The target is a bacterial AraC-type DNA-binding protein.

Target sequence: MDIEKELQKQLIEERDSSVFRLSYEREIDFYDMISRGDIESLTKLISDSSNSAASRKGVLSDNDLTNSKYHAIIMIALVSRFCIEAGMDVLVSYSLSDIYIRKIDKAKTVAEADAIAASAATDYCFRMHESIKKSVVSRHVVLAIEYIRSHIHENLTVENLAEALSLNSSYLSKLFKQEMGTTVSRYIRDQKISIACNMLRHLDDSSLNIANYLGFSSQSHFIQVFKKETGMTPEEYRRKHYHKSWIGGKEDPKPPIR

Starting nanobody, numbered sequentially like the target: QVQLVESGGGSVQPGGSLRLSCVVSGYIFGNFLHGWFRQVPGKGLEWVSGINVFSDNKYYADSVKGRFTISQDNAKNTVYLQMNSLKPEDTAMYYCAALGFRADSRYGETYWGKGTQVTVSS

Co-folded model of the target and the binder:
């Protein structure tokens, strides 16, 4: 029986069964809580789970112990990757997963394998919790960058950014420069110019419309800043770099002449 | 068939100490975490402390950190909460809890004791 036939059979059986697989969103929420070091929320999530016995992972082996080990190993591998993405040292995370997976390999009962897996998840969560305490300073910079990105169309200042984050503006200025190597104002300007360059390459919007979109006080101001930062005017930049997708194709337009 | 039985509650003056015990009997599938919770009449359940059965990592709510110590004796199937420097606001019914986990659902099951009363008053 080939893989396609097996897949169709599996999808039919799951659709017709009263047993539902654990939702993707619930699984992702579980790993995300661990990677955020949120021990309290993780414990509440487990404690508040409905007795939804109908919501479970698939059967990966006819042997109950082997099936439990497979699920436990998969869970630890995903927890390890989520924690790496959240900032855990790669070698620490990889080593920790190896340690727990070897313990699962030696487990003699389903209950033992499941307990080791849950203990590993909690260990990862605790380590992330301690790491996040140490990196609160870095989080303020991350929140600042996210706010700038989502509000780039506005007339952003250090003062209104600091107010939005409930931080002192002098503190934010110092922290941002320390972590990013540039001032908040410079960073905002660089981000706006980067977006302007992208719009000039791919869209037909006028320099006036681009200036208004990016919250510049005037078209003249936008042109001066753009030329200072890129070495050319927005219209020179467009003439040099503009390309537009073909209808139904992926080929960039070629310059017609010279 | 799973039972958690708390003991060690009572009345104490502010600044005093109590040691709570929770004896676990029966089989808890996938047991990985024990905890203490408390409830003041008319208020919701408040998490106090937790301990990882396998790693022995210990966790505390900010309101009790530095004053309370959780520990376990696996040979006796017992979890302890040493409560020092008790305050009137620590007055509550204290519940022992145990979490079991099932990897195939990413969820667990919580088992509760019946509670032991702690009263801190002058």
């Amino acid at each position: 029986m080939d893989i396609e036939k097996e897949l169709q059979k599996q999808l039919i059986e799951e659709r017709d069964s009263s047993v539902f697989r654990l939702s993707y969103e619930r699984e992702i929420d579980f790993y995300d809580m661990i990677s955020r070091g949120d021990i309290e929320s993780l414990t509440k999530l487990i404690s508040d789970s409905s007795n939804s016995a109908a919501s479970r992972k698939g059967v990966l082996s006819d042997n109950d112990l082997t099936n439990s080990k497979y699920h436990a190993i998969i869970m630890i591998a995903l927890v390890s990757r989520f924690c790496i993405e959240a900032g855990m040292d790669v070698l620490v995370s990889y080593s920790l997963s190896d340690i727990y997976i070897r313990k699962i390999d030696k487990a003699k009962t389903v209950a033992e394998a499941d307990a080791i897996a849950a203990s590993a998840a909690t260990d990862y969560c605790f380590r992330m919790h301690e790491s996040i305490k140490k990196s609160v300073v870095s989080r303020h910079v991350v929140l600042a960058i996210e706010y700038i990105r989502s509000h780039i169309h506005e007339n952003l200042t250090v003062e209104n950014l600091a107010e939005a984050l409930s931080l002192n503006s002098s503190y934010l200025s110092k922290l941002f420069k320390q972590e990013m190597g540039t001032t908040v104002s410079r960073y905002i300007r660089d981000q706006k110019i980067s977006i302007a360059c992208n719009m000039l390459r791919h869209l037909d919007d006028s320099s006036l419309n681009i200036a208004n979109y990016l919250g510049f006080s005037s078209q003249s101001h936008f042109i001066q800043v753009f030329k200072k930062e890129t070495g050319m005017t927005p219209e020179e930049y467009r003439r040099k770099h503009y390309h537009k997708s073909w209808i139904g194709g992926k080929e960039d337009p070629k310059p017609p002449i010279r | 068939q799973v039972q958690l039985v708390e003991s060690g509650g009572g009345s104490v003056q502010p600044g005093g100490s109590l040691r709570l015990s929770c004896v676990v009997s029966g089989y808890i599938f996938g047991n990985f975490l024990h905890g203490w919770f408390r409830q003041v009449p008319g208020k919701g359940l408040e998490w106090v402390s937790g301990i990882n059965v396998f790693s022995d990592n210990k966790y505390y709510a900010d309101s009790v950190k530095g004053r309370f110590t959780i520990s376990q004796d696996n040979a006796k199937n017992t979890v302890y909460l040493q409560m020092n420097s008790l305050k009137p606001e620590d007055t509550a019914m204290y519940y022992c809890a145990a979490l079991g986990f099932r990897a195939d659902s990413r969820y667990g099951e919580t088992y509760w004791g019946k509670g032991t009363q702690v009263t801190v008053s002058s």

All structures and effects described here came from computational prediction, and none was measured.

## Design 1: Phe32Asp

Phe32Asp in CDR1 was predicted to weaken binding sharply, and the starting nanobody remained the incumbent. Phe32 had rested against the target's Ile46 and Ala118, whereas the variant could not be placed reliably. Replacing a nonpolar ring with a short, charged side chain probably removed packing that this version of the interface needed.

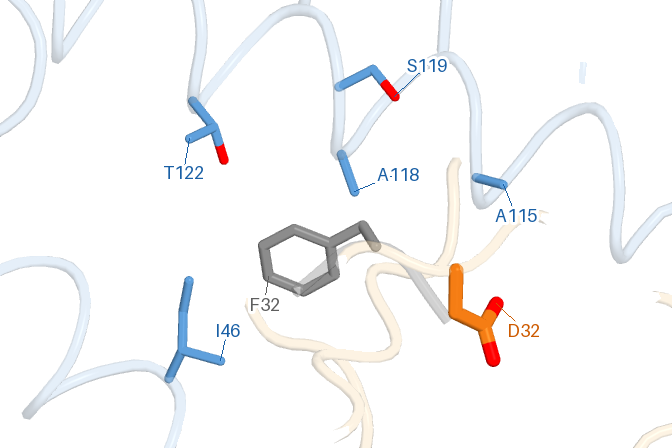
Phe32Asp near target Ile46, Ala118 and Ser119, with the old side chain gray, the new one orange and target residues blue. Here and below, any dashes link polar atoms that lie close in one sampled model; a bond that most other predictions lack is treated as absent in the text.

## Design 2: Gly30Leu/Arg102Phe/Ala103Ile

Gly30Leu/Arg102Phe/Ala103Ile gave a large predicted loss and was discarded. In the incumbent, Gly30 grazed the target's Ala111 and Ala115, Arg102 grazed its Asp114, and the backbone of Ala103 hydrogen-bonded to that same aspartate. No dependable binding mode emerged. Added nonpolar bulk may have crowded this helix, but no single change could be blamed.

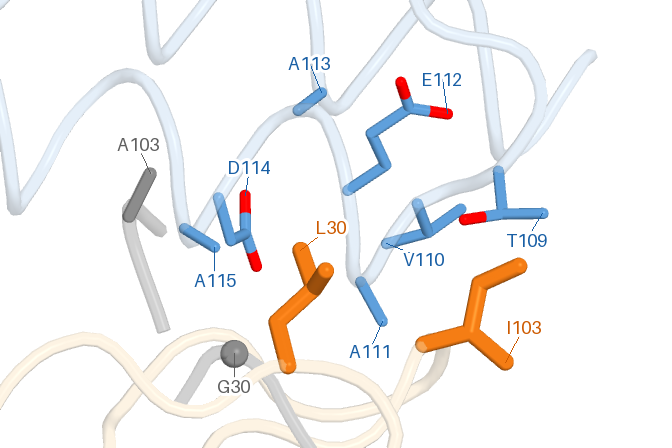
Ala103Ile and Gly30Leu laid onto the earlier pose, beside target Ala111, Asp114 and Ala115.

## Design 3: Ala103Val

With Ala103Val alone in CDR3, computed binding went down steeply, so the incumbent stood. Valine retains the backbone group that had bonded to the target's Asp114, yet the model found no convincing complex. The contacts did not explain the loss.

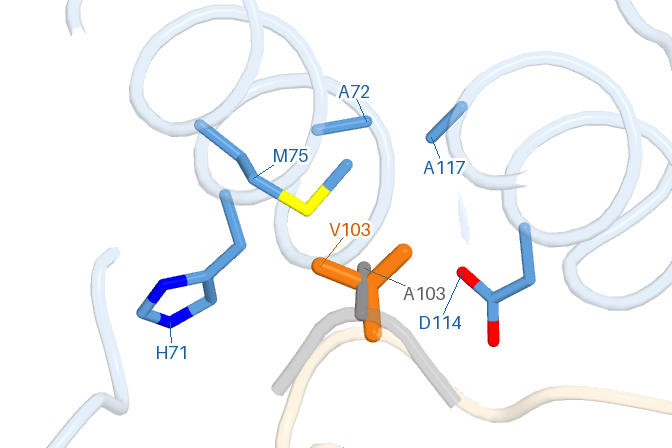
Ala103Val among target His71, Ala72, Met75 and Asp114.

## Design 4: Phe32Asp/Phe54Tyr/Ala103Val

Phe32Asp/Phe54Tyr/Ala103Val was predicted to weaken binding and was not kept. It combined two changes already tried with an added hydroxyl on Phe54, a CDR2 residue that had lain against the target's Lys103 and Ile116. The nanobody's placement was again uncertain, and the tyrosine's own effect could not be separated.

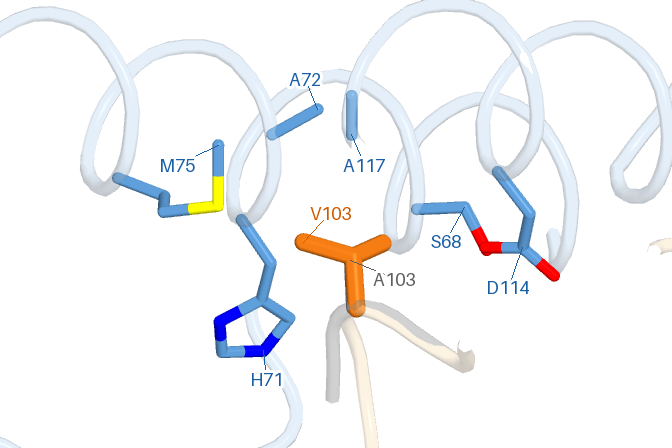
Ala103Val with target Ser68, His71, Ala72 and Asp114.

## Design 5: Tyr27Phe/Phe32Val/Gly108Asp

Computed binding went down with Tyr27Phe/Phe32Val/Gly108Asp, leaving the incumbent in place. The nanobody moved to another surface of the target. Its Phe27 met Arg149 and Ser150, its Val32 met Met199 and Leu203, and its Asp108 formed a salt bridge with Arg201 and a hydrogen bond with His202. These chemically reasonable pairings apparently did not make up for leaving the original site around the target's Ile46 and Ala118.

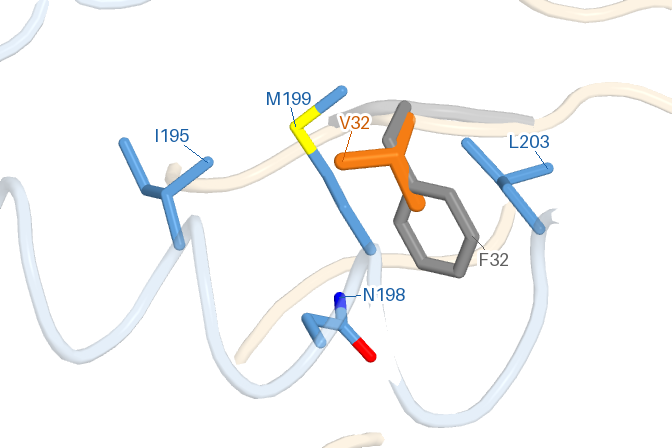
Phe32Val near target Met199 and Leu203, with the old binder laid onto the new pose.

## Design 6: Ala103Leu/Gly108Leu/Glu109Asn

A large predicted loss followed Ala103Leu/Gly108Leu/Glu109Asn, and these CDR3 changes were dropped. Gly108 had only brushed the target's Ile46 and Ser49, while Glu109 had no consistent partner. With no reliable complex to inspect, the cause stayed open, although two larger side chains could have reshaped the loop that carried the backbone bond from Ala103 to the target's Asp114.

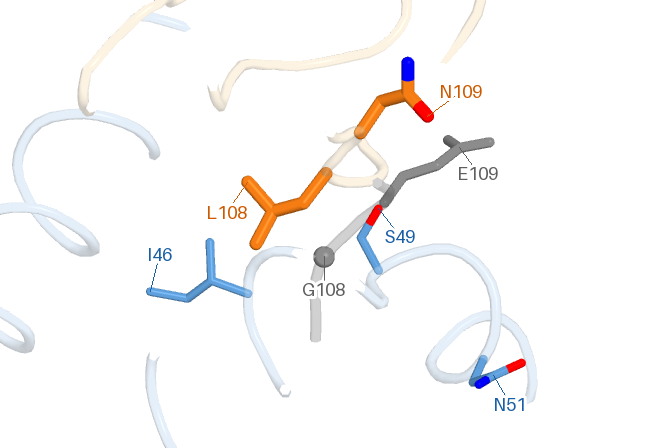
Gly108Leu and Glu109Asn beside target Ile46, Ser49 and Asn51.

## Design 7: Phe32Asp/Arg106Leu/Gly108Val

Phe32Asp/Arg106Leu/Gly108Val was predicted to strengthen binding and became the incumbent. Arg106 had formed a salt bridge with the target's Glu27 and a hydrogen bond with its Tyr31, while touching Met75. Leu106 gave up both polar bonds but nestled among the target's Leu22, Glu27, Phe30, Tyr31 and Met75, a largely nonpolar patch that plausibly suits leucine. Val108 made a backbone hydrogen bond to the target's Asn51. Asp32 lay against the target's Ala115 and hydrogen-bonded to its Ser119, which lost its bonds to the nanobody's Asn52.

The framework also joined in, with Phe37 reaching the target's Ile46 and Trp47 its Thr43. Since Phe32Asp alone had been a predicted loss, the accompanying changes evidently compensated for it or altered its surroundings.

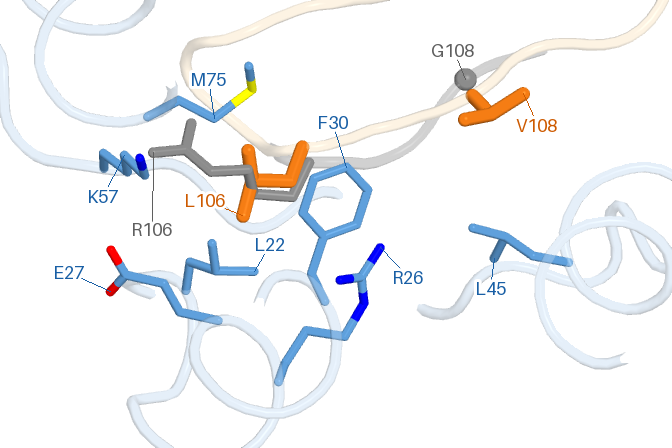
Arg106Leu and Gly108Val with target Leu22, Glu27, Phe30, Leu45 and Met75.

## Design 8: Ala103Tyr

Ala103Tyr sent computed binding far below that of the new incumbent and was rejected. Ala103 now sat against the target's His71 and Ala72, still bonded through its backbone to Asp114. The variant had no trustworthy pose, probably because an aromatic ring was too large for this recess.

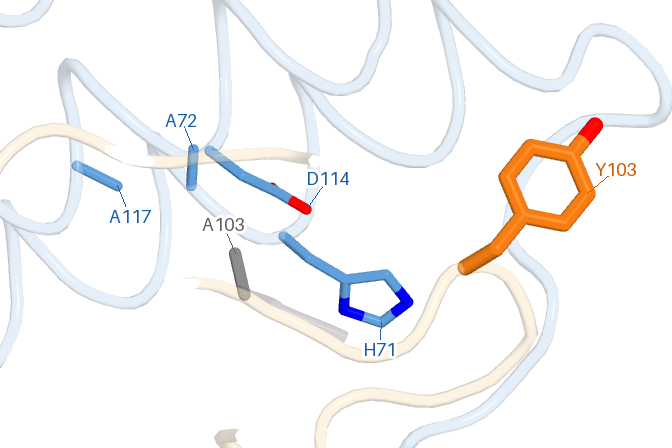
Ala103Tyr laid onto the earlier pose, among target His71, Ala72, Asp114 and Ala117.

## Design 9: Tyr59Asn/Ala103Ser/Tyr107Glu

Tyr59Asn/Ala103Ser/Tyr107Glu produced a large predicted loss, so the incumbent was retained. Tyr59 had covered the target's Thr122 and Phe126, Ala103 had met its His71 and Ala72, and Tyr107 had leaned on its Asn51. Making all three more polar and removing two rings may have stripped away too much packing, and the complex could no longer be modelled with confidence.

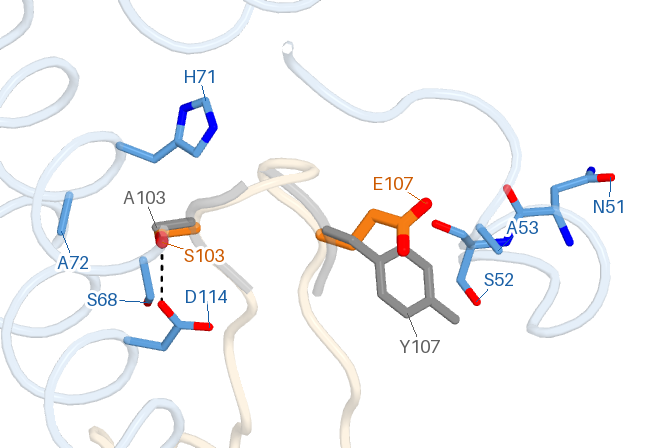
Ala103Ser and Tyr107Glu near target Asn51, His71, Ala72 and Asp114.

## Design 10: Phe29Tyr/Asp32Gln/Asp104Pro/Tyr107His

Phe29Tyr/Asp32Gln/Asp104Pro/Tyr107His was predicted to weaken binding greatly and was set aside. No settled pose was found. Asp104 had formed a salt bridge with the target's Arg56 and a backbone-to-backbone hydrogen bond with its Lys57. Proline lacks both the charge and an amide hydrogen, making it a likely contributor. However, the other changes also altered contacting residues, including Phe29 beside the target's Val110, Ala111 and Asp114.

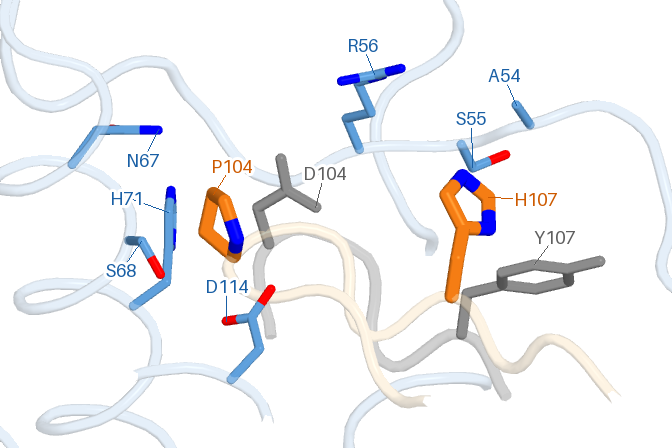
Tyr107His and Asp104Pro laid onto the earlier pose, near target Ser55, Arg56 and His71.

## Design 11: Ala103Val

Ala103Val, applied this time to design 7, gave a predicted gain and became the incumbent. Valine preserved the backbone bond to the target's Asp114 and the contacts with its His71 and Ala72, and added packing against Asp114. Elsewhere, Val108 reached the target's Ile46, and Asn52 replaced Asp32 as the hydrogen-bond partner of its Ser119.

The same change had caused a large predicted loss in the starting nanobody. Design 7 may therefore have seated CDR3 so that two extra methyl groups could fill the recess.

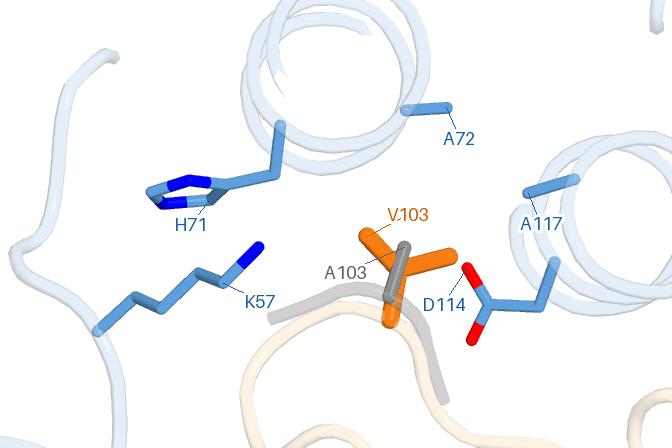
Ala103Val with target Lys57, His71, Ala72, Asp114 and Ala117.

## Design 12: Asn52Ser/Phe54Tyr/Leu99Val/Arg102Lys

Computed binding went up with Asn52Ser/Phe54Tyr/Leu99Val/Arg102Lys, and all four changes were carried forward. Phe54 had by now only skimmed the target's Ala115, whereas Tyr54 lay against its Lys103, Ile116 and Ser119. Ser52 kept the hydrogen bond to the target's Ser119, which also gained one from Ser55 and, through its backbone, one from Asp32. Val99 maintained contact with the target's Ile46, and Lys102 stayed as peripheral as the arginine.

Phe29 lost its packing against the target's Val110, Ala111 and Asp114. The closer fit around the target's Ser119 may have outweighed that, though no change was tested alone.

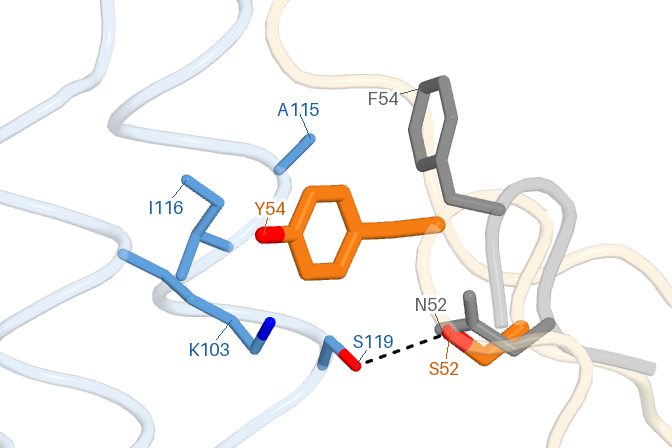
Phe54Tyr and Asn52Ser beside target Lys103, Ala115, Ile116 and Ser119.

## Design 13: Tyr107Thr

Tyr107Thr left predicted binding essentially unchanged, and design 12 remained the incumbent. The tyrosine's contact with the target's Asn51 gave way to glancing contacts with its Arg26 and Ala53. Phe29 recovered its earlier packing, while Asp32 and Tyr54 each lost an interaction with the target's Ser119. The ring at position 107 thus appeared dispensable here.

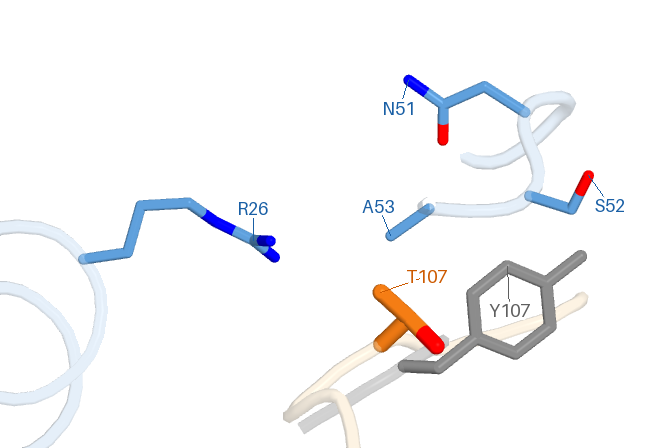
Tyr107Thr near target Arg26, Asn51, Ser52 and Ala53.

## Design 14: Leu33Arg

Leu33Arg in CDR1 brought a large predicted loss and was not adopted. Leu33 had made only light contact with the target's Ile46 and Thr122, yet the variant could not be positioned with any certainty. A long, charged side chain was probably hard to accommodate beside this mostly nonpolar surface.

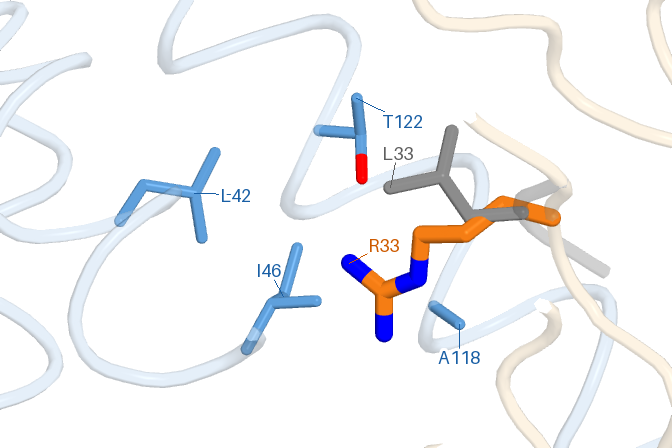
Leu33Arg laid onto the earlier pose, among target Leu42, Ile46, Ala118 and Thr122.

## Design 15: Asp32Asn/Tyr59Phe/Phe101Tyr

Computed binding dropped sharply with Asp32Asn/Tyr59Phe/Phe101Tyr, and the incumbent stayed. Although each change was conservative, no credible pose remained. Phe101 had been enclosed by the target's Phe30, Met75, Ala117 and Ala118, where an added hydroxyl might lack room or a partner. Losing the charge of Asp32 beside the target's Ser119, or the hydroxyl of Tyr59 beside its Thr122 and Phe126, could also have contributed.

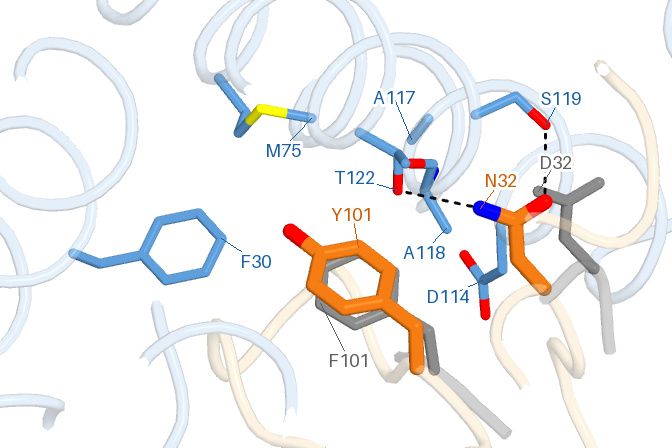
Phe101Tyr and Asp32Asn with target Phe30, Met75, Ala118 and Ser119.

## Overall result

Design 12 was the best, with a confidently modelled interface and a large predicted gain over the start. It carried Phe32Asp/Asn52Ser/Phe54Tyr/Leu99Val/Arg102Lys/Ala103Val/Arg106Leu/Gly108Val.

Final nanobody: QVQLVESGGGSVQPGGSLRLSCVVSGYIFGNDLHGWFRQVPGKGLEWVSGISVYSDNKYYADSVKGRFTISQDNAKNTVYLQMNSLKPEDTAMYYCAAVGFKVDSLYVETYWGKGTQVTVSS

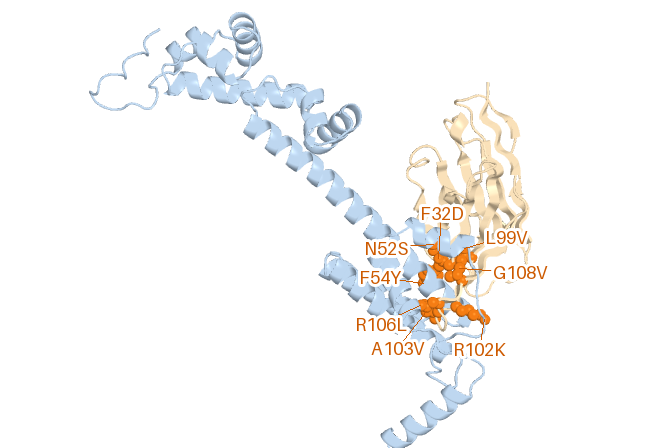
The final complex, with the target pale blue, the nanobody pale orange and side chains that differ from the start as orange spheres.

The predictions favored a largely nonpolar CDR3, with Phe101 and Leu106 covering the target's Phe30 and Met75 and a compact Val103 beside its His71 and Ala72. Polar anchors accompanied this core: Asp104 paired with the target's Arg56 and Lys57, and the backbone of Val103 with its Asp114.

Around the target's Ser119, they favored small hydrogen-bonding side chains at nanobody positions 32, 52 and 55. These were flanked by aromatic rings, Tyr54 against the target's Lys103 and Ile116 and Tyr59 against its Thr122 and Phe126. Nonpolar Phe37, Trp47 and Val99 covered the target helix bearing Thr43 and Ile46.

The predictions disfavored arginine at nanobody position 33 and tyrosine at 103 and, less certainly because other changes came with them, proline at 104 and tyrosine at 101. Asp32 and Val103 were each disfavored alone in the starting nanobody, and were favored only in designs that also carried Leu106 and Val108.